# Designing a minibinder against small ribosomal subunit protein eS6

Target, small ribosomal subunit protein eS6: MPVFKFIISCKDKSFQIEKDQNECNAVIGKAIGDKFSADFLGMEGYELQITGGSDKDGFPMIKDIIGITRKKILVVKGDGFRTVIHGKRRRKSLRGNTIANDIVQINCKVVKEGTKTIEDVMPKKSDKDDKQEANNSKEH

Starting minibinder: SAYNEYRILGMVLVNQIKRVGDEKTIKRFLGRLLPSKRFDVIVRRILKAREEDLVRIFEENEDVFVEVVRKDFDVVMDFNQ

Here is the predicted structure of the unmutated complex.
């Protein structure tokens, strides 16, 4: 089952949540800069804003490229940062700004907090973290 | 998996319809795919809807959107660009 990996930033914290694409209608078709409800992620009342993402081949999403396709963008080195080689231009493949089935990673930030604190909605720790937490308790 | 791709592109299509916002432009691109007045009604509903209602409109009409994507994939892809 194809998934989206959400990389969620809030204040000085960052965490990830994976969800099957068929459960993610609220984010599908949204573009960089758009907000969406994170209820489907278990984050009741939260609103997130898309800041970026990557497609299945690793190409980054770019805000200014509208749509769901990849485009080659002519990039010319600017004056004032290093030596500019006269007349040299490069094309770089970049992915459009809109979430579709070829996206694997969605970077977003919290713009409205919900009913629970961010600590309450973060994924719980692994078995290793449980072991580490128990050891810390014994040091009292 | 083909159904999942069509479904995802259907939801992209809902958002693109809302983003375009102009019924005349939408009909120019998609009118050749519309065998019935049902899709015209759905399009007008999308244009009047709040952003928060788009998911519900899609889910209530998922079968229509999947069929539109399946029927003429290339036209939908061009519109979704």
């Amino acid at each position: 089952m194809p998934v989206f990996k959400f990389i969620i930033s809030c204040k000085d914290k960052s965490f990830q949540i994976e969800k099957d694409q068929n459960e993610c209608n609220a984010v599908i078709g949204k573009a960089i800069g758009d907000k969406f409800s994170a209820d489907f992620l278990g984050m009741e009342g939260y609103e997130l804003q898309i800041t970026g993402g990557s497609d299945k081949d690793g190409f980054p999403m770019i805000k200014d490229i509208i749509g769901i396709t990849r485009k080659k963008i002519l990039v010319v080195k600017g004056d004032g940062f290093r030596t500019v080689i006269h007349g040299k231009r490069r094309r770089k493949s970049l992915r459009g700004n809109t979430i579709a089935n070829d996206i694997v990673q969605i970077n977003c930030k919290v713009v409205k907090e919900g009913t629970k604190t961010i600590e309450d909605v973060m994924p719980k720790k692994s078995d290793k973290d449980d072991k580490q937490e128990a050891n810390n308790s014994k040091e009292h | 998996s083909a159904y999942n791709e069509y479904r995802i592109l259907g939801m992209v299509l809902v958002n693109q319809i809302k983003r375009v916002g102009d019924e005349k432009t939408i009909k120019r691109f998609l009118g050749r795919l519309l065998p019935s007045k049902r899709f015209d009604v759905i399009v007008r509903r999308i244009l009047k809807a709040r952003e928060e209602d788009l998911v519900r409109i899609f889910e209530e009409n998922e079968d229509v959107f999947v069929e539109v994507v399946r029927k003429d994939f290339d036209v939908v892809m061009d519109f979704n660009q």

Every structure and outcome here is a computed prediction, and no binding has been measured.

## Val12→Ile + Glu62→Pro

The starting design is our first template, the best design so far. Its Val12, in helix 1, packs against the target's Gly29 and Ala100, while Glu62, in helix 4, has no steady target contact. What do isoleucine and proline do here?

Prediction: The variant ranks far lower and cannot be placed confidently on the target. Isoleucine may crowd a snug site, or proline, lacking a backbone NH, may disrupt helix 4.

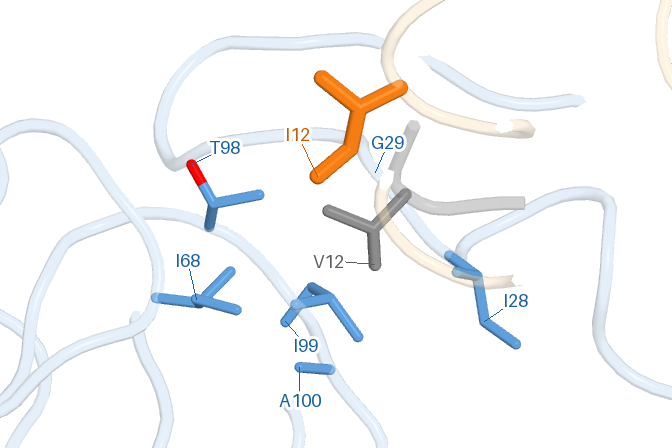
Val12→Ile near target Gly29 and Ala100, with the old side chain gray, the new one orange and target residues blue. Throughout, dashed lines are the polar contacts of just the one model drawn; the text follows the consensus of the predictions, so the two can differ.

## Met11→Leu

Binder Met11, in helix 1, rests on target Ile28. How does a shorter, branched hydrophobic side chain compare?

Prediction: It ranks higher, and this variant becomes the template. Leu11 packs against both Ile28 and target Asn25. Binder Arg7 gains a hydrogen bond to target Asn22, while binder Val55 loses its packing on target Ala26. Being less flexible than methionine, leucine may fill this site at a smaller entropic cost.

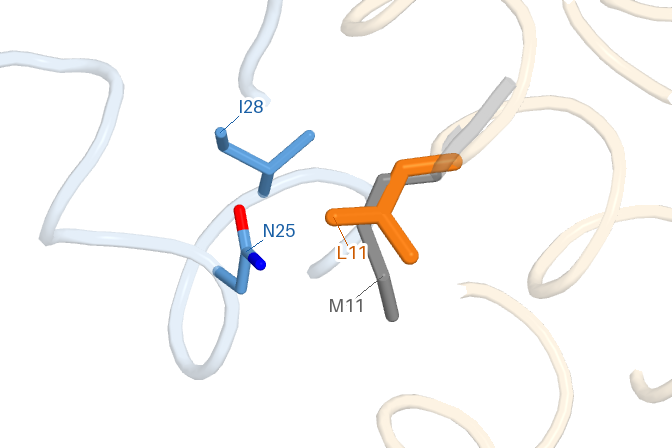
Met11→Leu beside target Asn25 and Ile28.

## Glu5→Lys + Val12→Leu + Glu51→Ala

In the template, Glu5 grazes target Asn101, Val12 packs on target Ala100, and Glu51 in helix 4 forms a salt bridge with target Lys30. What follows from changing all three?

Prediction: The combination is strongly deleterious, leaving no reliable pose. Alanine cannot form the salt bridge, and position 12 has again grown. Either could matter, as could the charge reversal at position 5.

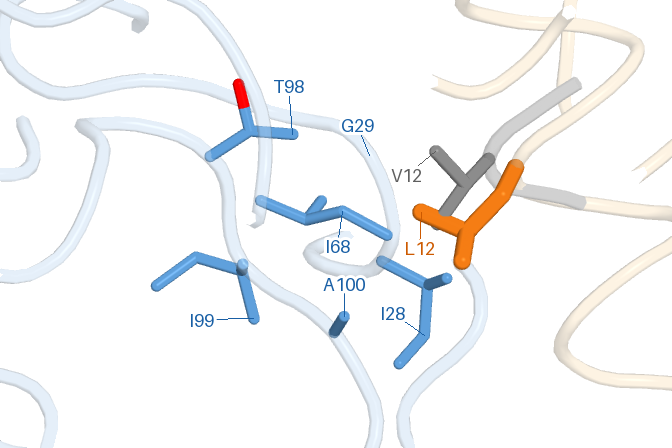
Val12→Leu near target Ile28, Gly29 and Ala100.

## Leu9→Tyr + Arg56→Lys + Asn80→Phe

Binder Leu9 in helix 1 brushes target Ile68 and Asn101, and Asn80 in helix 5 brushes target Gly67 and Ile68. Arg56 in helix 4 makes no lasting contact. How do two aromatic rings and a conservative swap fare?

Prediction: Together they are beneficial, and all three enter the template. Tyr9 and Phe80 both pack on Ile68, while Lys56 stays out of contact. Binder Val12 shifts from target Ala100 to Gly29, and binder Ile8 loses its packing on target Gln21. Covering the hydrophobic Ile68 plausibly explains the gain, though this variant cannot apportion the credit.

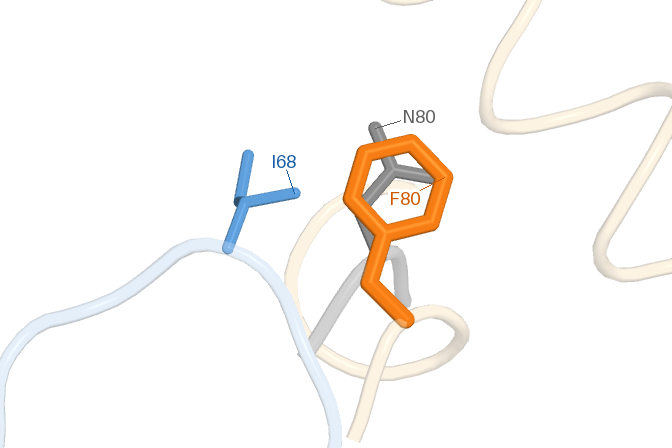
Asn80→Phe beside target Ile68.

## Glu5→Gln + Phe73→Met

Binder Glu5 only skims target Asn101, and Phe73 in helix 5 has no steady partner on the target. What happens with an amide at the first position and methionine at the second?

Prediction: This variant ranks higher and takes over as the template. Gln5 hydrogen-bonds to Asn101, perhaps because an amide can donate as well as accept. Met73 makes no steady target contact, but it could contribute through the binder's own packing.

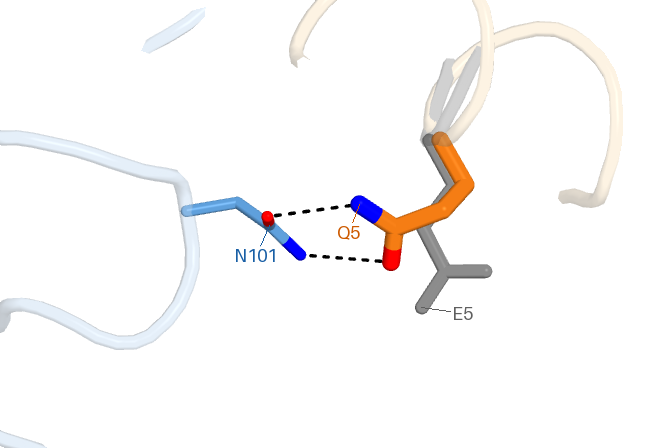
Glu5→Gln beside target Asn101.

## Phe80→Leu

The template's Phe80 lies against target Ile68. Can leucine do the same job?

Prediction: The substitution is strongly deleterious. Leu80 only grazes Gly67 and Ile68, much as asparagine did. Hydrophobicity alone therefore seems insufficient, and the ring's reach and broad face probably matter.

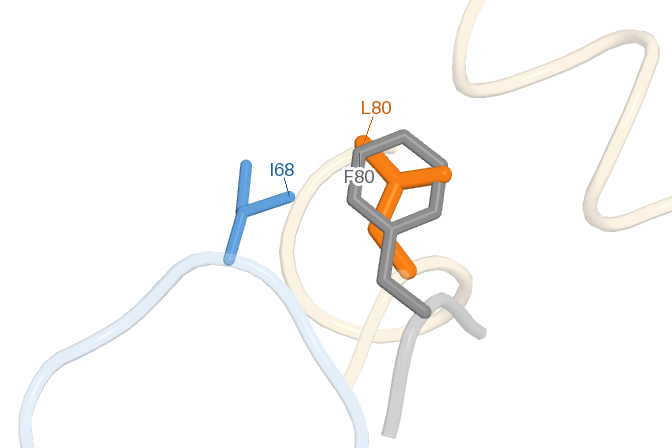
Phe80→Leu beside target Ile68.

## Tyr9→Glu + Leu11→Phe + Glu51→Asp

Binder Tyr9 packs on target Ile68, and Leu11 on target Asn25 and Ile28. Glu51 now touches target Lys30 only lightly. Where does this trio rank?

Prediction: Far lower, with no dependable placement on the target. Glutamate would put a charge beside hydrophobic Ile68, and phenylalanine may overfill the space at position 11. The shorter acid at 51 cannot be judged separately.

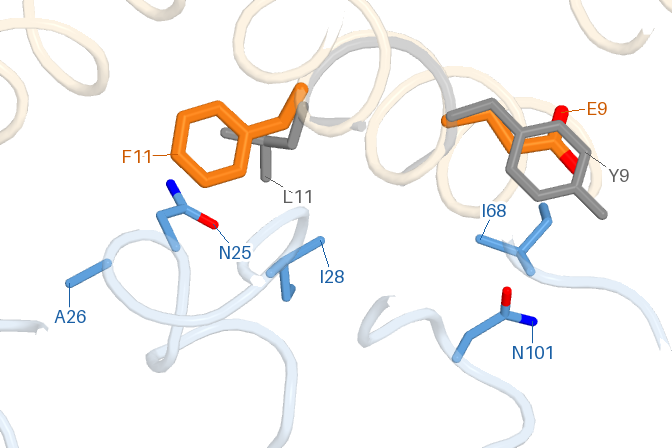
Leu11→Phe + Tyr9→Glu laid onto the template's pose, near target Asn25, Ile28 and Ile68.

## Glu59→Thr

From helix 4, binder Glu59 hydrogen-bonds to target Asn25. What does the shorter threonine change?

Prediction: The substitution is neutral, and the template keeps Glu59. Thr59 has no steady target contact, so the hydrogen bond appears dispensable. A polar contact may gain little over the bonds both partners could make with water.

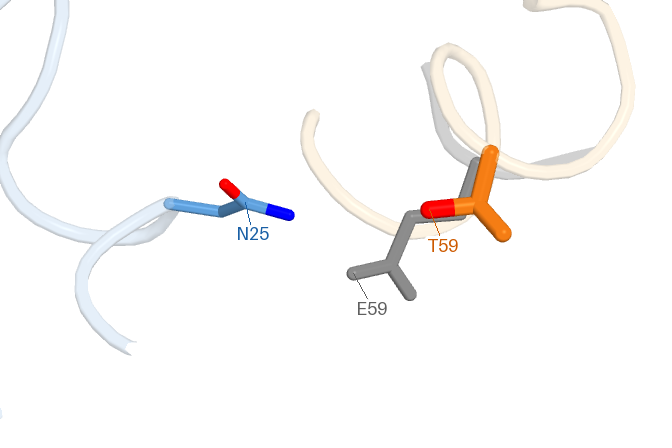
Glu59→Thr beside target Asn25.

## Asn4→Leu + Asn15→Tyr + Leu54→Gly

Binder Asn15, in helix 1, hydrogen-bonds to the target's Ile28 backbone and to Lys30, and packs on Gly29. Asn4 has no steady contact, and Leu54 in helix 4 just reaches Lys30. How does the complex respond?

Prediction: The variant ranks far below the template, and its pose is uncertain. Tyrosine is unlikely to reproduce the hydrogen bonds of a compact amide, and glycine may destabilize helix 4. Leu4's part is unknown.

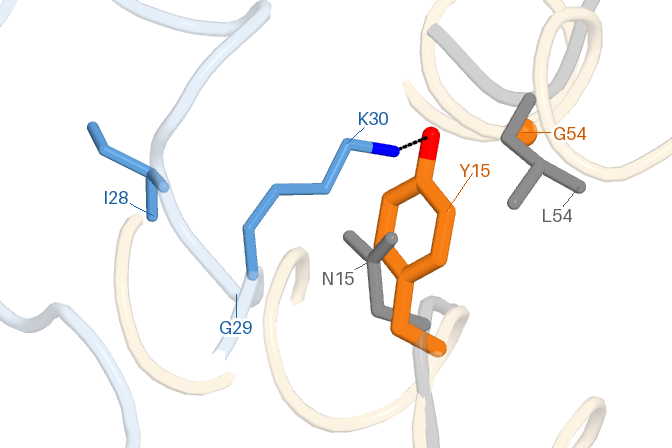
Asn15→Tyr + Leu54→Gly near target Ile28, Gly29 and Lys30.

## Arg19→Gln

Binder Arg19, in helix 1, hydrogen-bonds to the backbone of target Gly29 and forms a salt bridge with target Asp34. Will glutamine serve?

Prediction: This single change is strongly deleterious. Gln19 holds no steady contact with the target. Arginine's length and positive guanidinium group probably let it bridge the loop backbone and the acid, which a shorter, neutral amide cannot do.

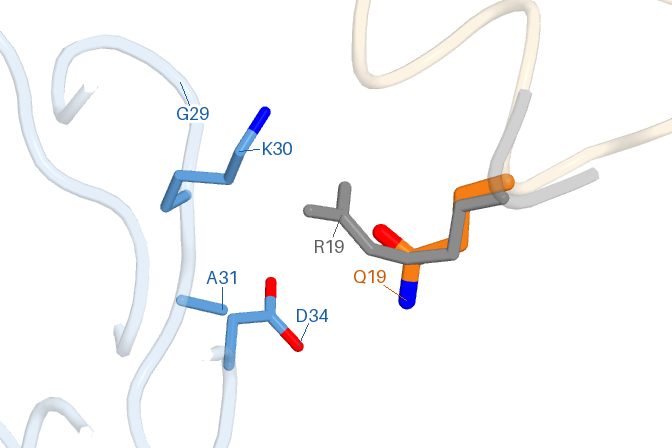
Arg19→Gln near target Gly29 and Asp34.

## Ile8→Leu + Asn15→Glu

Binder Ile8, in helix 1, nestles among target Ile28, Ala100 and Asn101, while Asn15 engages the target loop from Ile28 to Lys30. What comes of pairing an isomer at 8 with an acid at 15?

Prediction: The pair ranks far lower, and no convincing pose emerges. Glutamate might attract Lys30, but its side chain cannot donate a hydrogen bond to a backbone carbonyl. Leucine's different branching may also fit poorly.

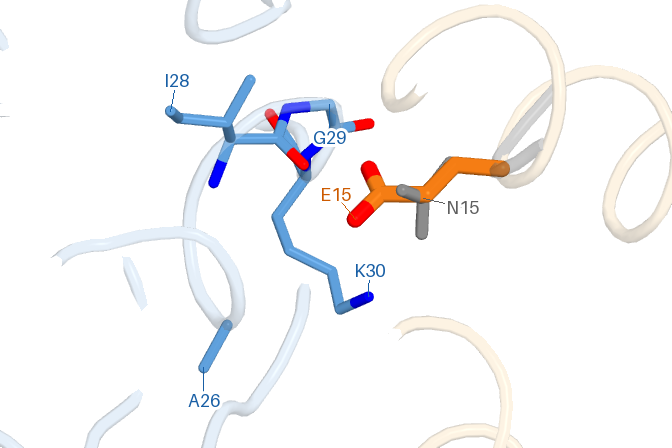
Asn15→Glu laid onto the template's pose, near target Ile28, Gly29 and Lys30.

## Gln5→Asn + Leu11→Trp + Asn15→Lys

All three sit in binder helix 1: Gln5 bonds to target Asn101, Leu11 packs on target Asn25 and Ile28, and Asn15 bonds to target Ile28 and Lys30. How do a shorter amide, a large ring and a positive charge combine?

Prediction: The effect is strongly deleterious, and the binder's position becomes unclear. Tryptophan may be too bulky, and Lys15 could repel Lys30. Neither can be singled out, nor can Asn5 be cleared.

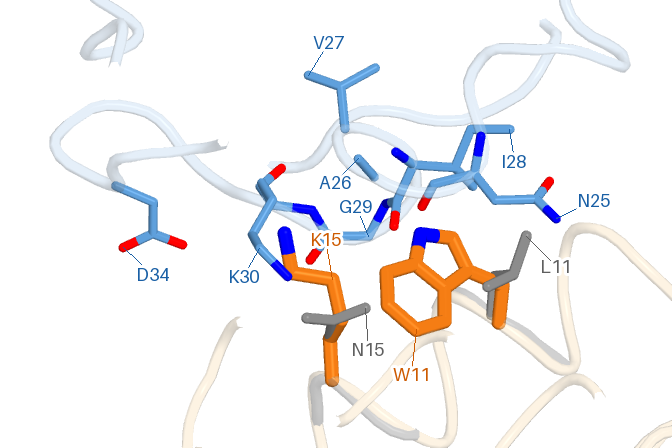
Asn15→Lys + Leu11→Trp laid onto the template's pose, near target Asn25, Ile28 and Lys30.

## Gln5→Thr + Met77→Tyr

Binder Gln5 hydrogen-bonds to target Asn101, and Met77 in helix 5 packs on target Ile68. What do threonine and another ring near Ile68 bring?

Prediction: The variant ranks lower. Thr5 merely brushes Asn101, while Tyr77 packs on Ile68 and target Thr69. Binder Phe80 moves off Ile68 onto target Ile66 and Gly67. Binder Val12 loses target Gly29, and binder Arg7 gains packing on target Asn22. The new contacts may not make up for the lost hydrogen bond and the displaced Phe80.

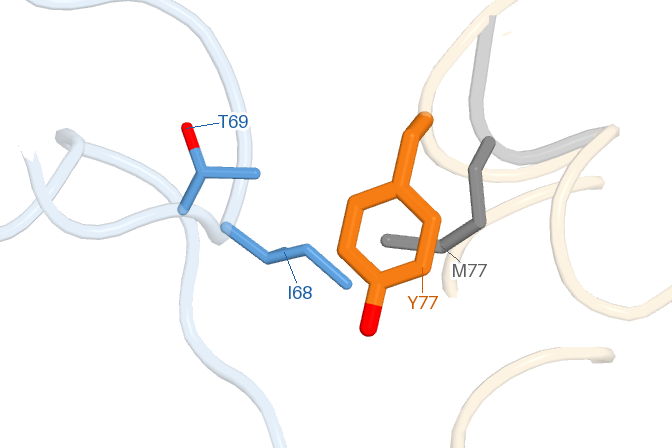
Met77→Tyr beside target Ile68 and Thr69.

## Ile8→Gln + Leu11→Tyr

Binder Ile8 and Leu11 both lean on target Ile28, with Ile8 also touching Ala100 and Asn101, and Leu11 touching Asn25. How do side chains with polar ends behave here?

Prediction: They rank far lower, without a trustworthy pose. Burying polar groups against Ile28 is probably costly, and tyrosine adds bulk. Every aromatic tried at position 11 has come with a large drop, though always alongside other substitutions.

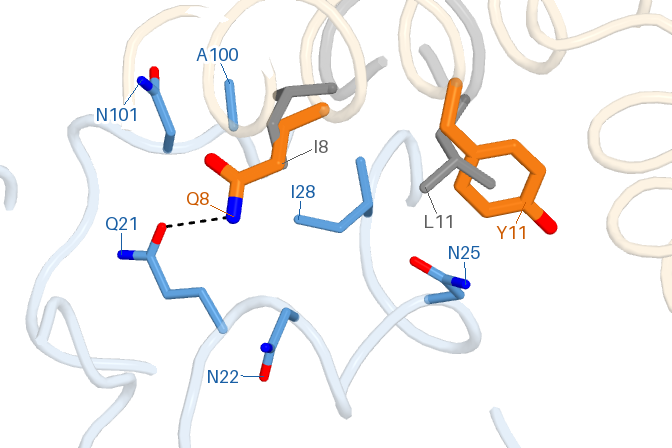
Ile8→Gln + Leu11→Tyr near target Asn25, Ile28, Ala100 and Asn101.

## Arg7→Tyr

In helix 1, binder Arg7 hydrogen-bonds to target Asn25. Is tyrosine a fair exchange?

Prediction: The substitution is deleterious. Tyr7 keeps a hydrogen bond to Asn25 and packs against it too, so the contacts do not explain the decline. Arginine's charge or greater helix propensity might matter.

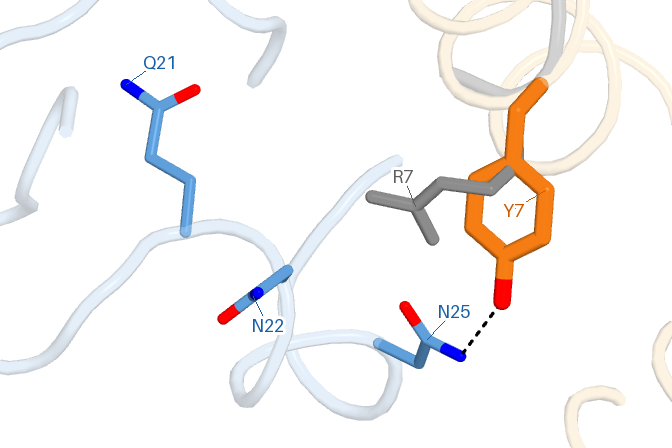
Arg7→Tyr near target Gln21, Asn22 and Asn25.

## Gln5→Asn + Arg7→Lys + Glu51→Arg

Binder Gln5 and Arg7 hydrogen-bond to target Asn101 and Asn25 respectively, and Glu51 grazes target Lys30. What results from two conservative changes and a charge reversal?

Prediction: This variant falls far lower in rank. Asn5 retains the bond to Asn101, but Lys7 only skims target Asn22 and Asn25. Arg51 stays in light contact with Lys30, now with like charges adjacent. That repulsion and the lost bond at position 7 are both plausible causes.

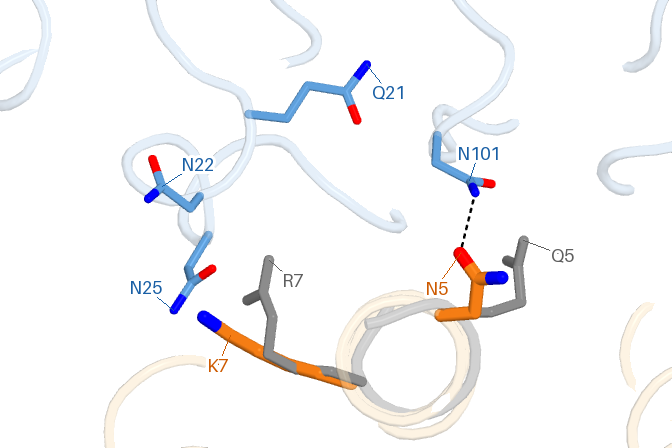
Arg7→Lys + Gln5→Asn near target Asn22, Asn25 and Asn101.

## Val55→Phe

Binder Val55, in helix 4, sits against Asn25 and Ala26 in a target helix. What does a larger hydrophobic group do?

Prediction: It is strongly deleterious. Phe55 packs on Asn25 but not Ala26, and binder Glu59 loses its hydrogen bond to Asn25. Since that bond seemed dispensable in Glu59→Thr, the likelier cause is a ring too large for the gap between the helices.

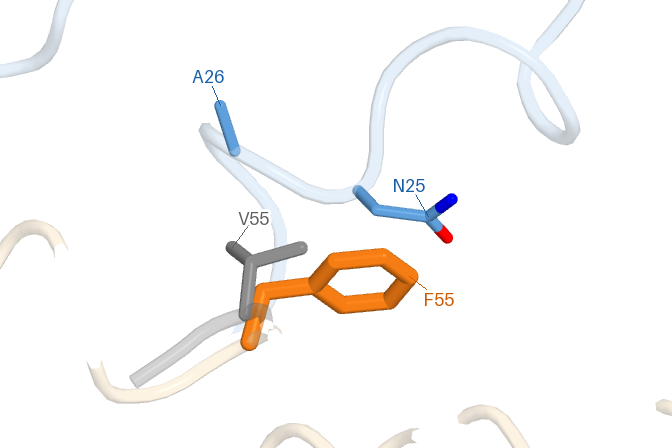
Val55→Phe beside target Asn25 and Ala26.

## The best design

The best design carries Glu5→Gln + Leu9→Tyr + Met11→Leu + Arg56→Lys + Phe73→Met + Asn80→Phe. It ranks far higher than the start, and its interface is predicted with confidence.

Final sequence: SAYNQYRIYGLVLVNQIKRVGDEKTIKRFLGRLLPSKRFDVIVRRILKAREEDLVKIFEENEDVFVEVVRKDMDVVMDFFQ

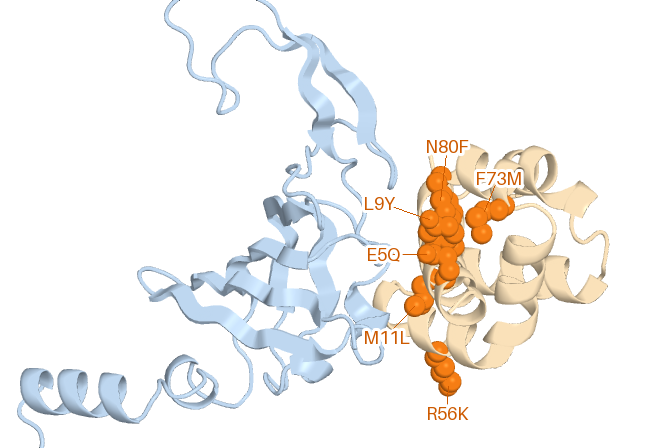
The final complex, with the target pale blue, the binder pale orange and side chains that differ from the start as orange spheres.

## What does this target want from a binder?

Around target Asn25, Ala26, Ile28 and Gly29, the predictions favor compact aliphatic side chains: binder Ile8, Leu11, Val12 and Val55. At target Ile68 they favor broad hydrophobic cover from binder Tyr9, Met77 and Phe80, with the clearest evidence for the ring at 80.

The favored polar contacts are binder Arg19 to the target's Gly29 backbone and Asp34, binder Asn15 to the target's Ile28 backbone and Lys30, and binder Arg7 to target Asn25. Binder Gln5 also suits target Asn101, whereas the hydrogen bond from binder Glu59 appears optional.

Single substitutions argue against a ring at binder position 55, leucine at 80, glutamine at 19 and tyrosine at 7. Combined substitutions suggest, less firmly, avoiding extra bulk at 11 and 12, any replacement of Ile8 or Asn15, an acid at 9 and a positive charge facing target Lys30.